Scientist: What surface of the target does this binder cover?

Colleague: A mostly helical patch on Pseudomonas valyl-tRNA synthetase, where methionines and aromatic rings lie among charged side chains. The binder is a nanobody. All structures and binding outcomes here are computed predictions, with nothing measured experimentally.

Scientist: The target sequence is: MRKTWIALIPLVVAGIAHSAQAKELASNDQYMCSWGAGTAARAQELKLSGVSLYAARQKIQVYKFAKSWMRMMALGITEQTYDSPSRLKPTAVRQSFYEDCVRYKLARK

The starting nanobody, numbered sequentially rather than by an antibody scheme, is: QLQLVESGGGLVQAGGSMRLSCAASRNIGDYSVGWHRQAPGKQRELVAKIFYKLTLYADSVKGRFTISRDNTKNTVYLQMNSLKVEDTAVYYCAAEEEDSSEVYWGQGTQVTVSS

Here is the predicted structure of the unmutated complex.
Amino acid sequence: MRKTWIALIPLVVAGIAHSAQAKELASNDQYMCSWGAGTAARAQELKLSGVSLYAARQKIQVYKFAKSWMRMMALGITEQTYDSPSRLKPTAVRQSFYEDCVRYKLARK
Amino acid sequence: QLQLVESGGGLVQAGGSMRLSCAASRNIGDYSVGWHRQAPGKQRELVAKIFYKLTLYADSVKGRFTISRDNTKNTVYLQMNSLKVEDTAVYYCAAEEEDSSEVYWGQGTQVTVSS
């Protein structure tokens, strides 16, 4: 079963205003954070469905990513997700990852 | 341009420990930094990588090796414990910026594990 990595599913809440004081992320950082969040949500979905870490890693190993860092990042996110005892819904994991990623990227600017 | 210099390699007995260092010529906080190794007659393989808030290890070293980063010293470390003869290789530090396809490599450091 092939999975297409979809970079972004835009949230309907695009109308929520950012703080005028907050730095804006560069487009590449926004893409990485959204992509990573989607990856974390997918990994959580697999975990909650009872898919083993081994099986999840096998799927990632055979998928042809556009760049090698994407596969390594997908493996890292998946292992982190499975190591967590959290049973949160995938949508909550997506949001948490995205917010943490944005905070991390902005703090480094 | 980013320069990477590995150090800490050498000869060690099986079961021993060794720490490799990769010193960067400037701040590497925005880089994905990894250790790769190449044994004679084999392809270069990823050993460990650190980026963002994540680490990743090859299955063959998981539990024995630890990658870490000190951004104040622009240095990445590979702590290698419980070394085996099959860990013998030239170890290379590599760094790539998250939004770039350019990869910077060090010149490598030899690790030799004797039985």

How do the swaps Y52K and L54W fare in the binder's CDR2 loop?

Colleague: That design ranks far worse than the start. Originally, binder Tyr52 lies against target Phe97, Cys101 and Tyr104, and binder Leu54 against target Gly76, Ile77 and Gln80. With both replaced, the binder cannot be placed reliably, and neither swap can be singled out.

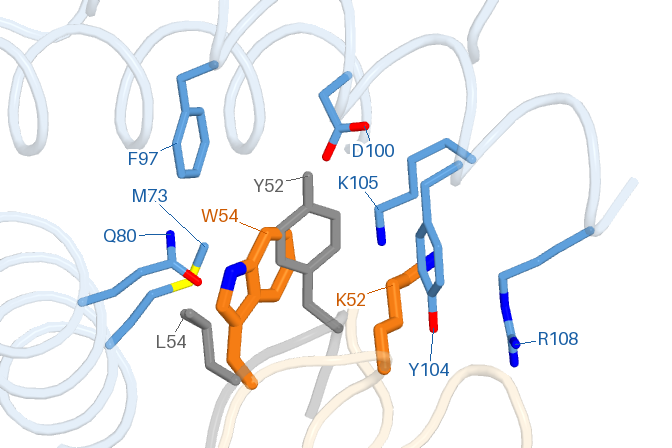
Y52K and L54W laid onto the earlier pose near target Gln80, Phe97 and Tyr104, with old side chains gray, new ones orange and target residues blue. In every panel, a dashed line is a polar contact in that particular model; a bond that most other predictions lack is treated as absent in the text.

Scientist: And methionine at both, Y52M and L54M?

Colleague: It scores below the start. Binder Met52 keeps tyrosine's neighbors but loses the hydrogen bonds to target Cys101 and Tyr104, while Met54 trades target Gly76 for Phe97. Flexible chains may hold this surface less firmly.

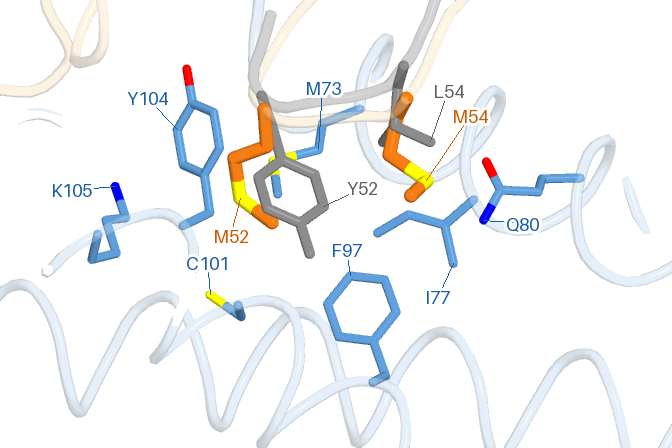
Y52M and L54M near target Ile77, Phe97 and Tyr104.

Scientist: What about E96W in CDR3?

Colleague: It ranks far worse. Binder Glu96 only grazes target Trp69, and tryptophan leaves the pose uncertain, perhaps because its large ring lacks room.

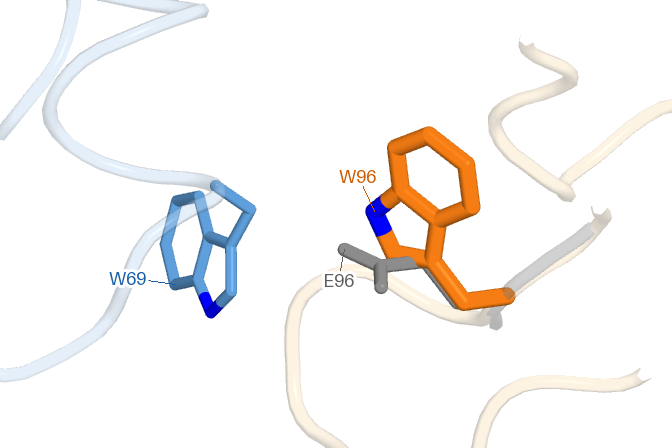
E96W laid onto the earlier pose beside target Trp69.

Scientist: How does Y52F do?

Colleague: It scores about level, so the start remains the working design. Phenylalanine loses the hydrogen bond to target Cys101's backbone but still contacts that residue, Phe97 and Tyr104. The ring seems to matter more than the hydroxyl.

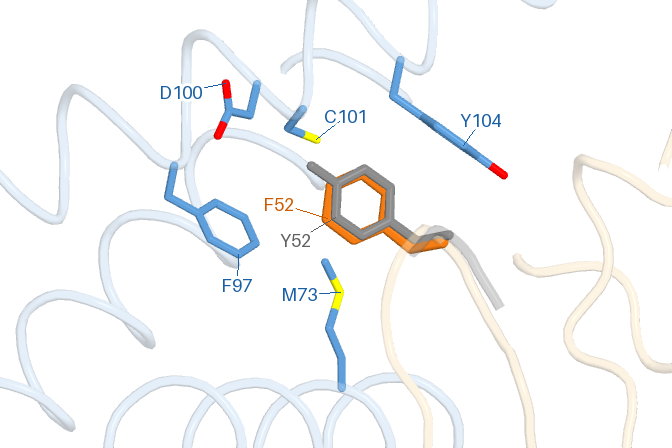
Y52F near target Phe97, Cys101 and Tyr104.

Scientist: And L54V?

Colleague: This ranks better and becomes the working design. Valine keeps target Gly76 and Ile77 and exchanges Gln80 for Phe97, while binder Thr55 gains a backbone hydrogen bond to target Gln80. A shorter hydrophobic chain may let the loop settle against the helix, although backbone hydrogen bonds from binder Gly29 to target Arg108 and binder Tyr52 to target Tyr104 disappear.

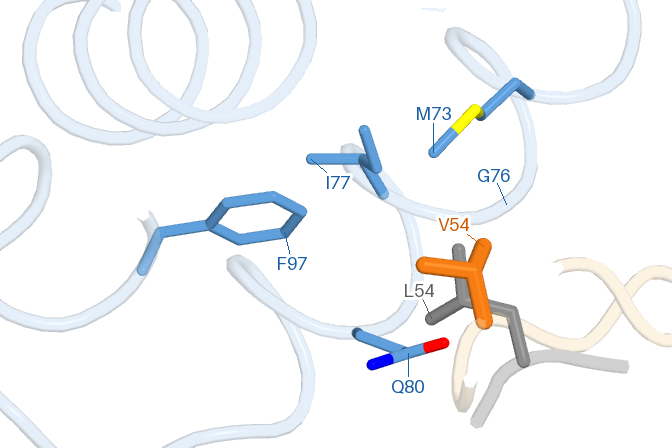
L54V near target Gly76, Ile77, Gln80 and Phe97.

Scientist: What does V54K do?

Colleague: It scores far below the working design, with no dependable pose. Lysine would probably bury a charge where valine meets nonpolar target Ile77 and Phe97.

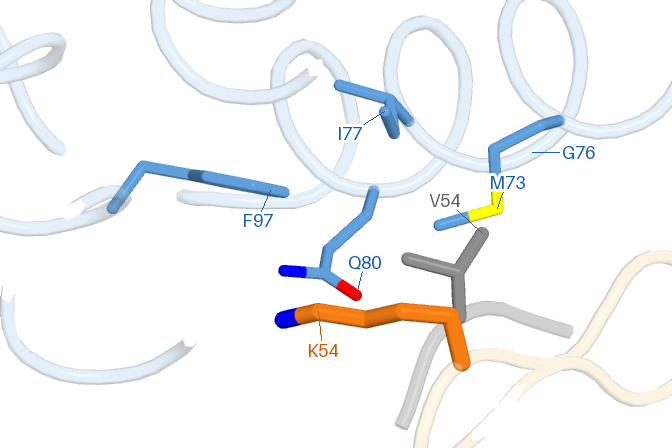
V54K near target Gly76, Ile77 and Phe97.

Scientist: Suppose CDR2 takes F51Y and V54T together?

Colleague: The pair ranks worse. Binder Tyr51 adds target Met32 and Trp69 to phenylalanine's contacts with Met72 and Met73, but binder Thr54 loses target Phe97. The backbone hydrogen bond to target Gln80 shifts from binder Thr55 to Lys53. Either new hydroxyl could be unwelcome in these greasy surroundings.

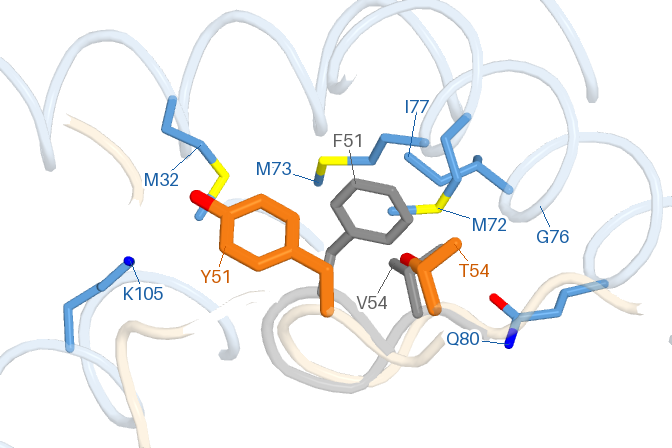
F51Y and V54T near target Met32, Met73 and Ile77.

Scientist: What about D30I in CDR1?

Colleague: It scores far below the working design. Binder Asp30 forms a salt bridge with target Arg108, whereas isoleucine offers only a backbone hydrogen bond. The charge appears valuable despite the target's own Asp29 nearby.

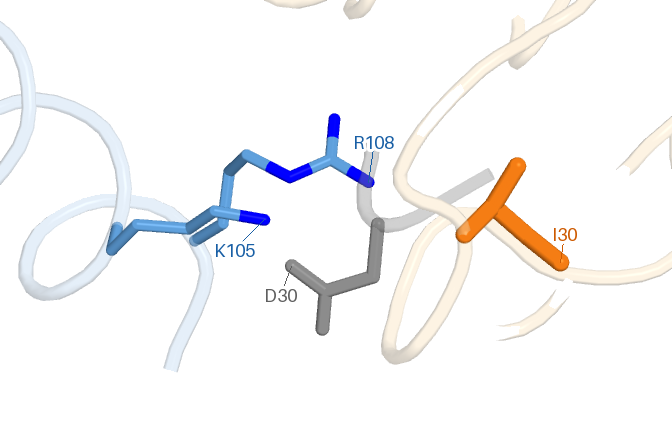
D30I near target Lys105 and Arg108.

Scientist: And next door, G29D?

Colleague: That scores above the working design and is carried forward with Val54. Binder Gly29 makes a backbone hydrogen bond to target Tyr104; the new aspartate instead rests against target Arg108 and forms a salt bridge. Another acid plausibly suits this basic edge, though contacts also shift elsewhere, with binder Phe51 reaching target Trp69.

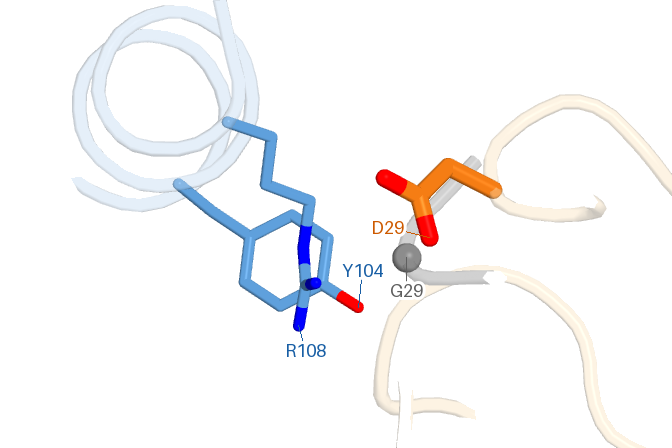
G29D near target Tyr104 and Arg108.

Scientist: With that in place, how does D30Y fare?

Colleague: It ranks far worse. Binder Asp30 now pairs with target Lys105, and tyrosine gives up that salt bridge for packing and a hydrogen bond with target Lys109. The neighboring acid apparently cannot cover the loss.

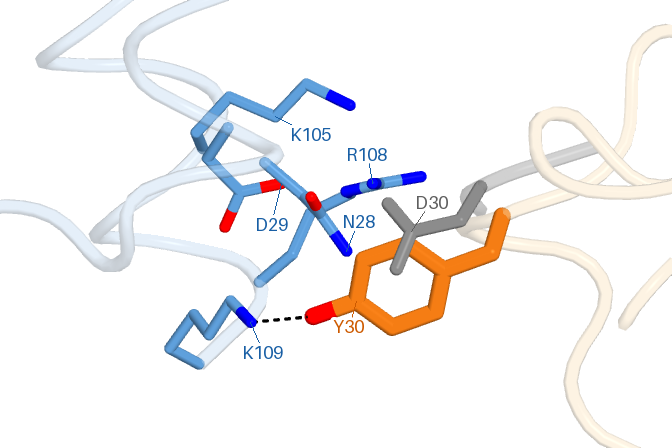
D30Y near target Lys105, Arg108 and Lys109.

Scientist: What happens with Y52V?

Colleague: The design ranks worse. Tyrosine spans target Met32, Phe97, Cys101 and Tyr104, while valine reaches only Tyr104. It is probably too short to replace the ring.

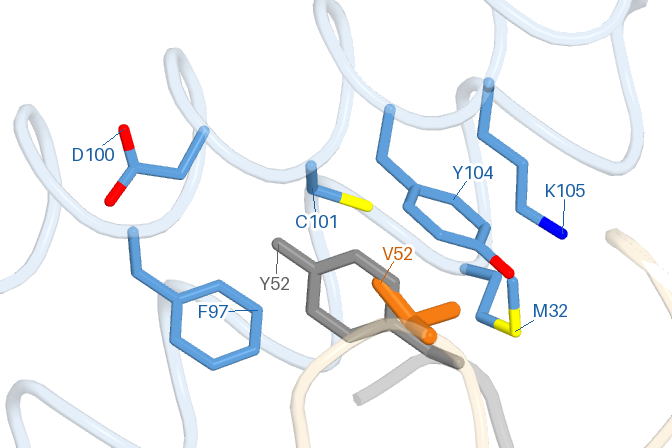
Y52V near target Met32, Phe97, Cys101 and Tyr104.

Scientist: And V54F?

Colleague: It scores far below the working design. Valine nestles against target Met73, Gly76 and Ile77, but phenylalanine yields no trustworthy placement. Since both are hydrophobic, bulk is the likely problem.

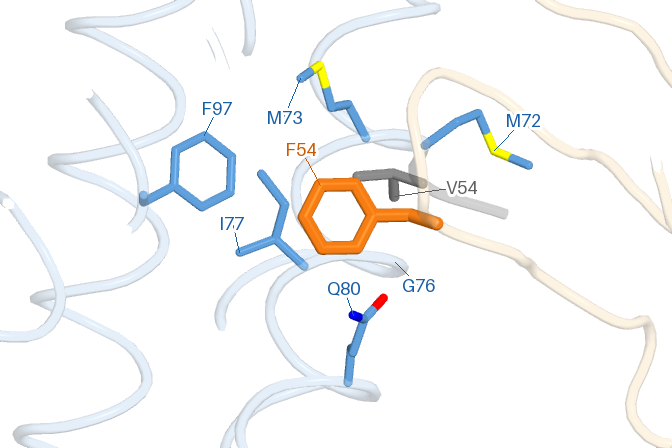
V54F near target Met73, Gly76 and Ile77.

Scientist: How about S32D in CDR1 with Y52R?

Colleague: Together they rank far worse, and the pose is unresolved. Binder Ser32 only brushes target Trp69, while binder Tyr52 covers a largely nonpolar patch. Either added charge might be responsible.

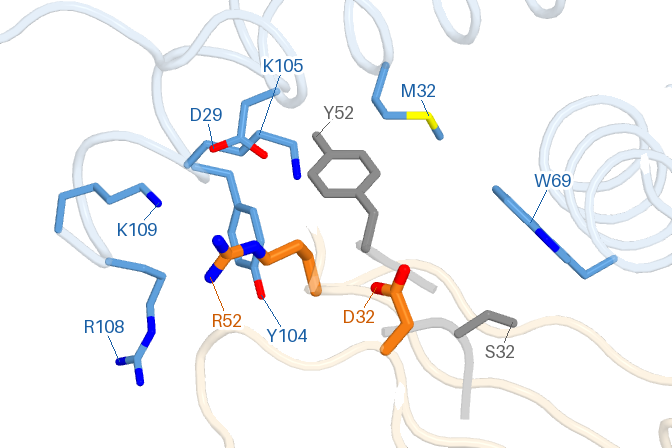
S32D and Y52R near target Met32, Trp69 and Tyr104.

Scientist: And Y52S with S100G in CDR3?

Colleague: This also ranks far worse, without a reliable pose. Binder Ser100 has only a glancing contact with target Lys67, so removing the binder's Tyr52 ring seems the likelier cause, though glycine could also loosen CDR3.

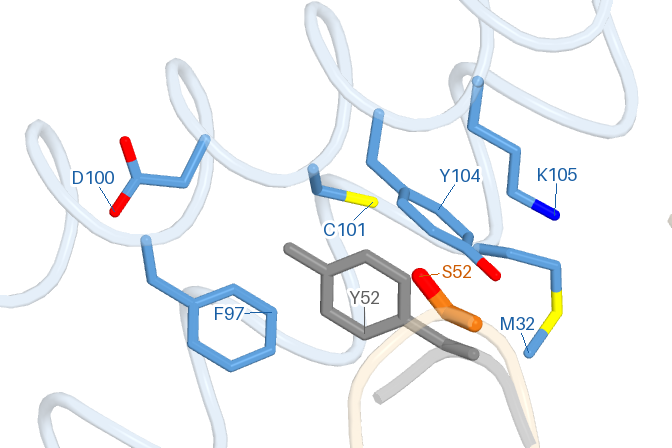
Y52S near target Phe97, Cys101 and Tyr104.

Scientist: What does F51S do?

Colleague: It roughly ties with the working design and is not kept. Serine retains target Met72 and Met73 while losing Met32 and Trp69, which suggests this ring's extra reach adds little.

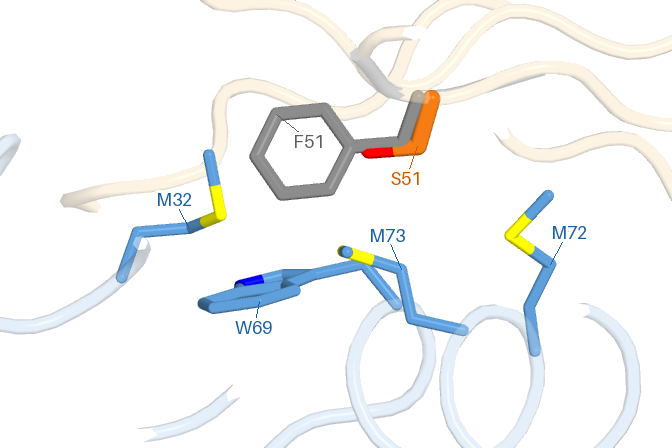
F51S near target Met32, Trp69, Met72 and Met73.

Scientist: What about Y52F with V54I?

Colleague: They score below the working design. Binder Phe52 loses target Met32 and the Cys101 hydrogen bond, binder Ile54 adds target Phe97, and binder Asp29 loses its salt bridge to target Arg108. Y52F alone is neutral in the starting design, so isoleucine's bulk is a suspect, but the background differs here.

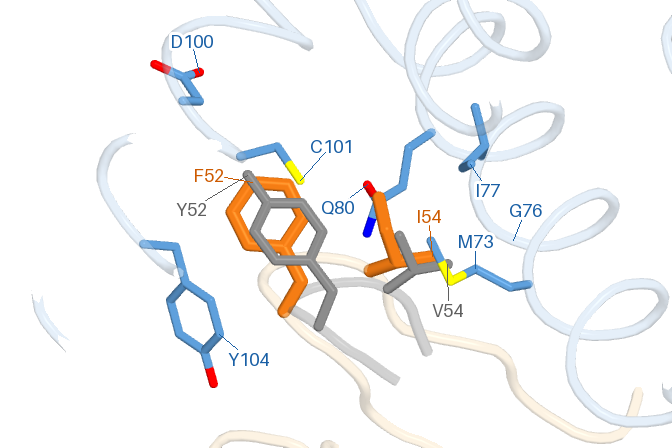
Y52F and V54I near target Ile77, Cys101 and Tyr104.

Scientist: And E98W in CDR3?

Colleague: It ranks worse. Tryptophan keeps glutamate's packing and backbone hydrogen bond with target Trp69, trades target Met32 for Asn28, and removes a like charge near target Asp29. These contacts don't explain the drop.

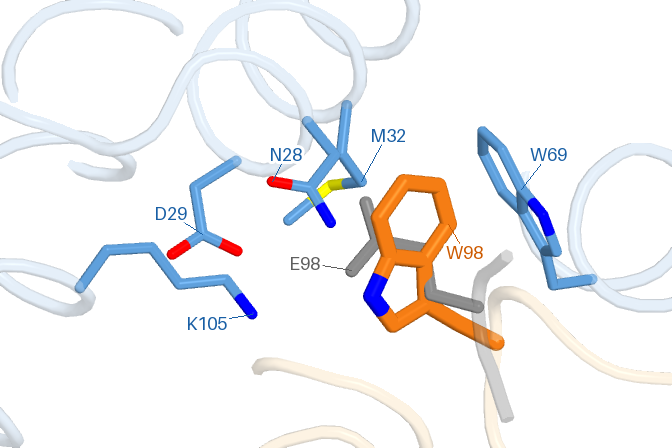
E98W near target Asn28, Met32 and Trp69.

Scientist: How do F51M and K53F fare in CDR2?

Colleague: They rank better, and both join the working design. Binder Lys53 touches only target Tyr104, whereas phenylalanine also covers Phe97, Asp100 and Cys101. Binder Tyr52 leaves target Phe97, gaining Met73 and a hydrogen bond to Lys105. Binder Met51 keeps just target Met72 and Met73. The new ring's broad packing may explain the gain, but neither swap appears alone.

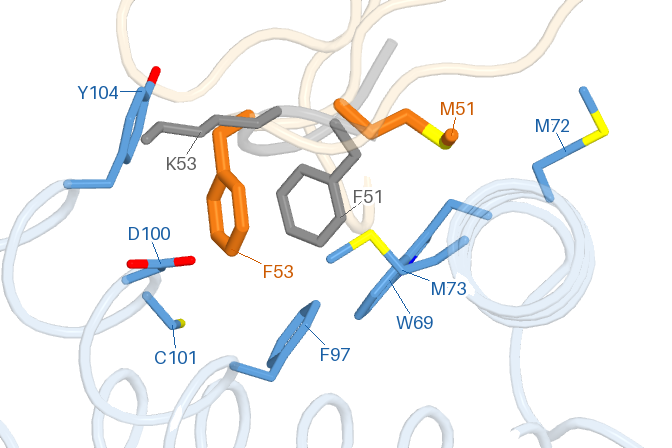
F51M and K53F near target Met72, Met73, Phe97 and Tyr104.

Scientist: Which design is best overall?

Colleague: That one, carrying G29D, F51M, K53F and L54V. It ranks far better than the start, and its interface is predicted with confidence: QLQLVESGGGLVQAGGSMRLSCAASRNIDDYSVGWHRQAPGKQRELVAKIMYFVTLYADSVKGRFTISRDNTKNTVYLQMNSLKVEDTAVYYCAAEEEDSSEVYWGQGTQVTVSS

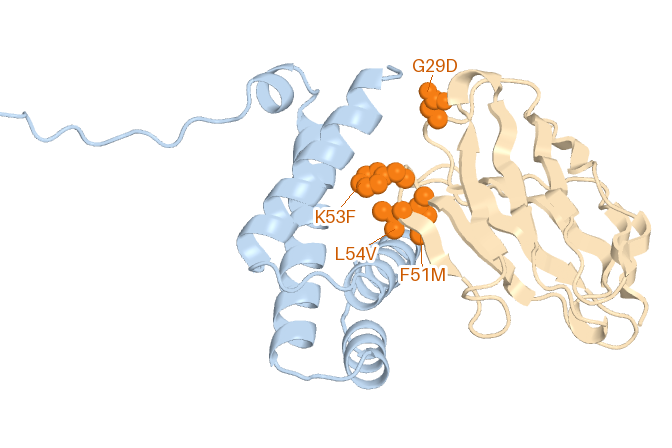
The final complex, with the target pale blue, the binder pale orange and side chains that differ from the start as orange spheres.

Scientist: So what does this target want from a binder?

Colleague: The predictions favor a hydrophobic CDR2 against the target's helices. That means an aromatic ring at binder position 52, probably another at 53 beside target Phe97 and Tyr104, and a compact valine at binder position 54 against target Gly76 and Ile77. Binder position 51 can do without a ring.

They also favor acids at binder positions 29 and 30, near target Lys105 and Arg108, although neither keeps its salt bridge in the final model. The unchanged framework completes the interface: binder Leu56 lies against target Met72 and Leu75, and binder Asp59 and Lys62 pair with target Arg57 and Glu79, respectively.

On the binder, the predictions argue against positive charge or large rings at 54, losing the ring at 52, replacing the acid at 30 with a bulky neutral residue, and tryptophan at 96 or 98.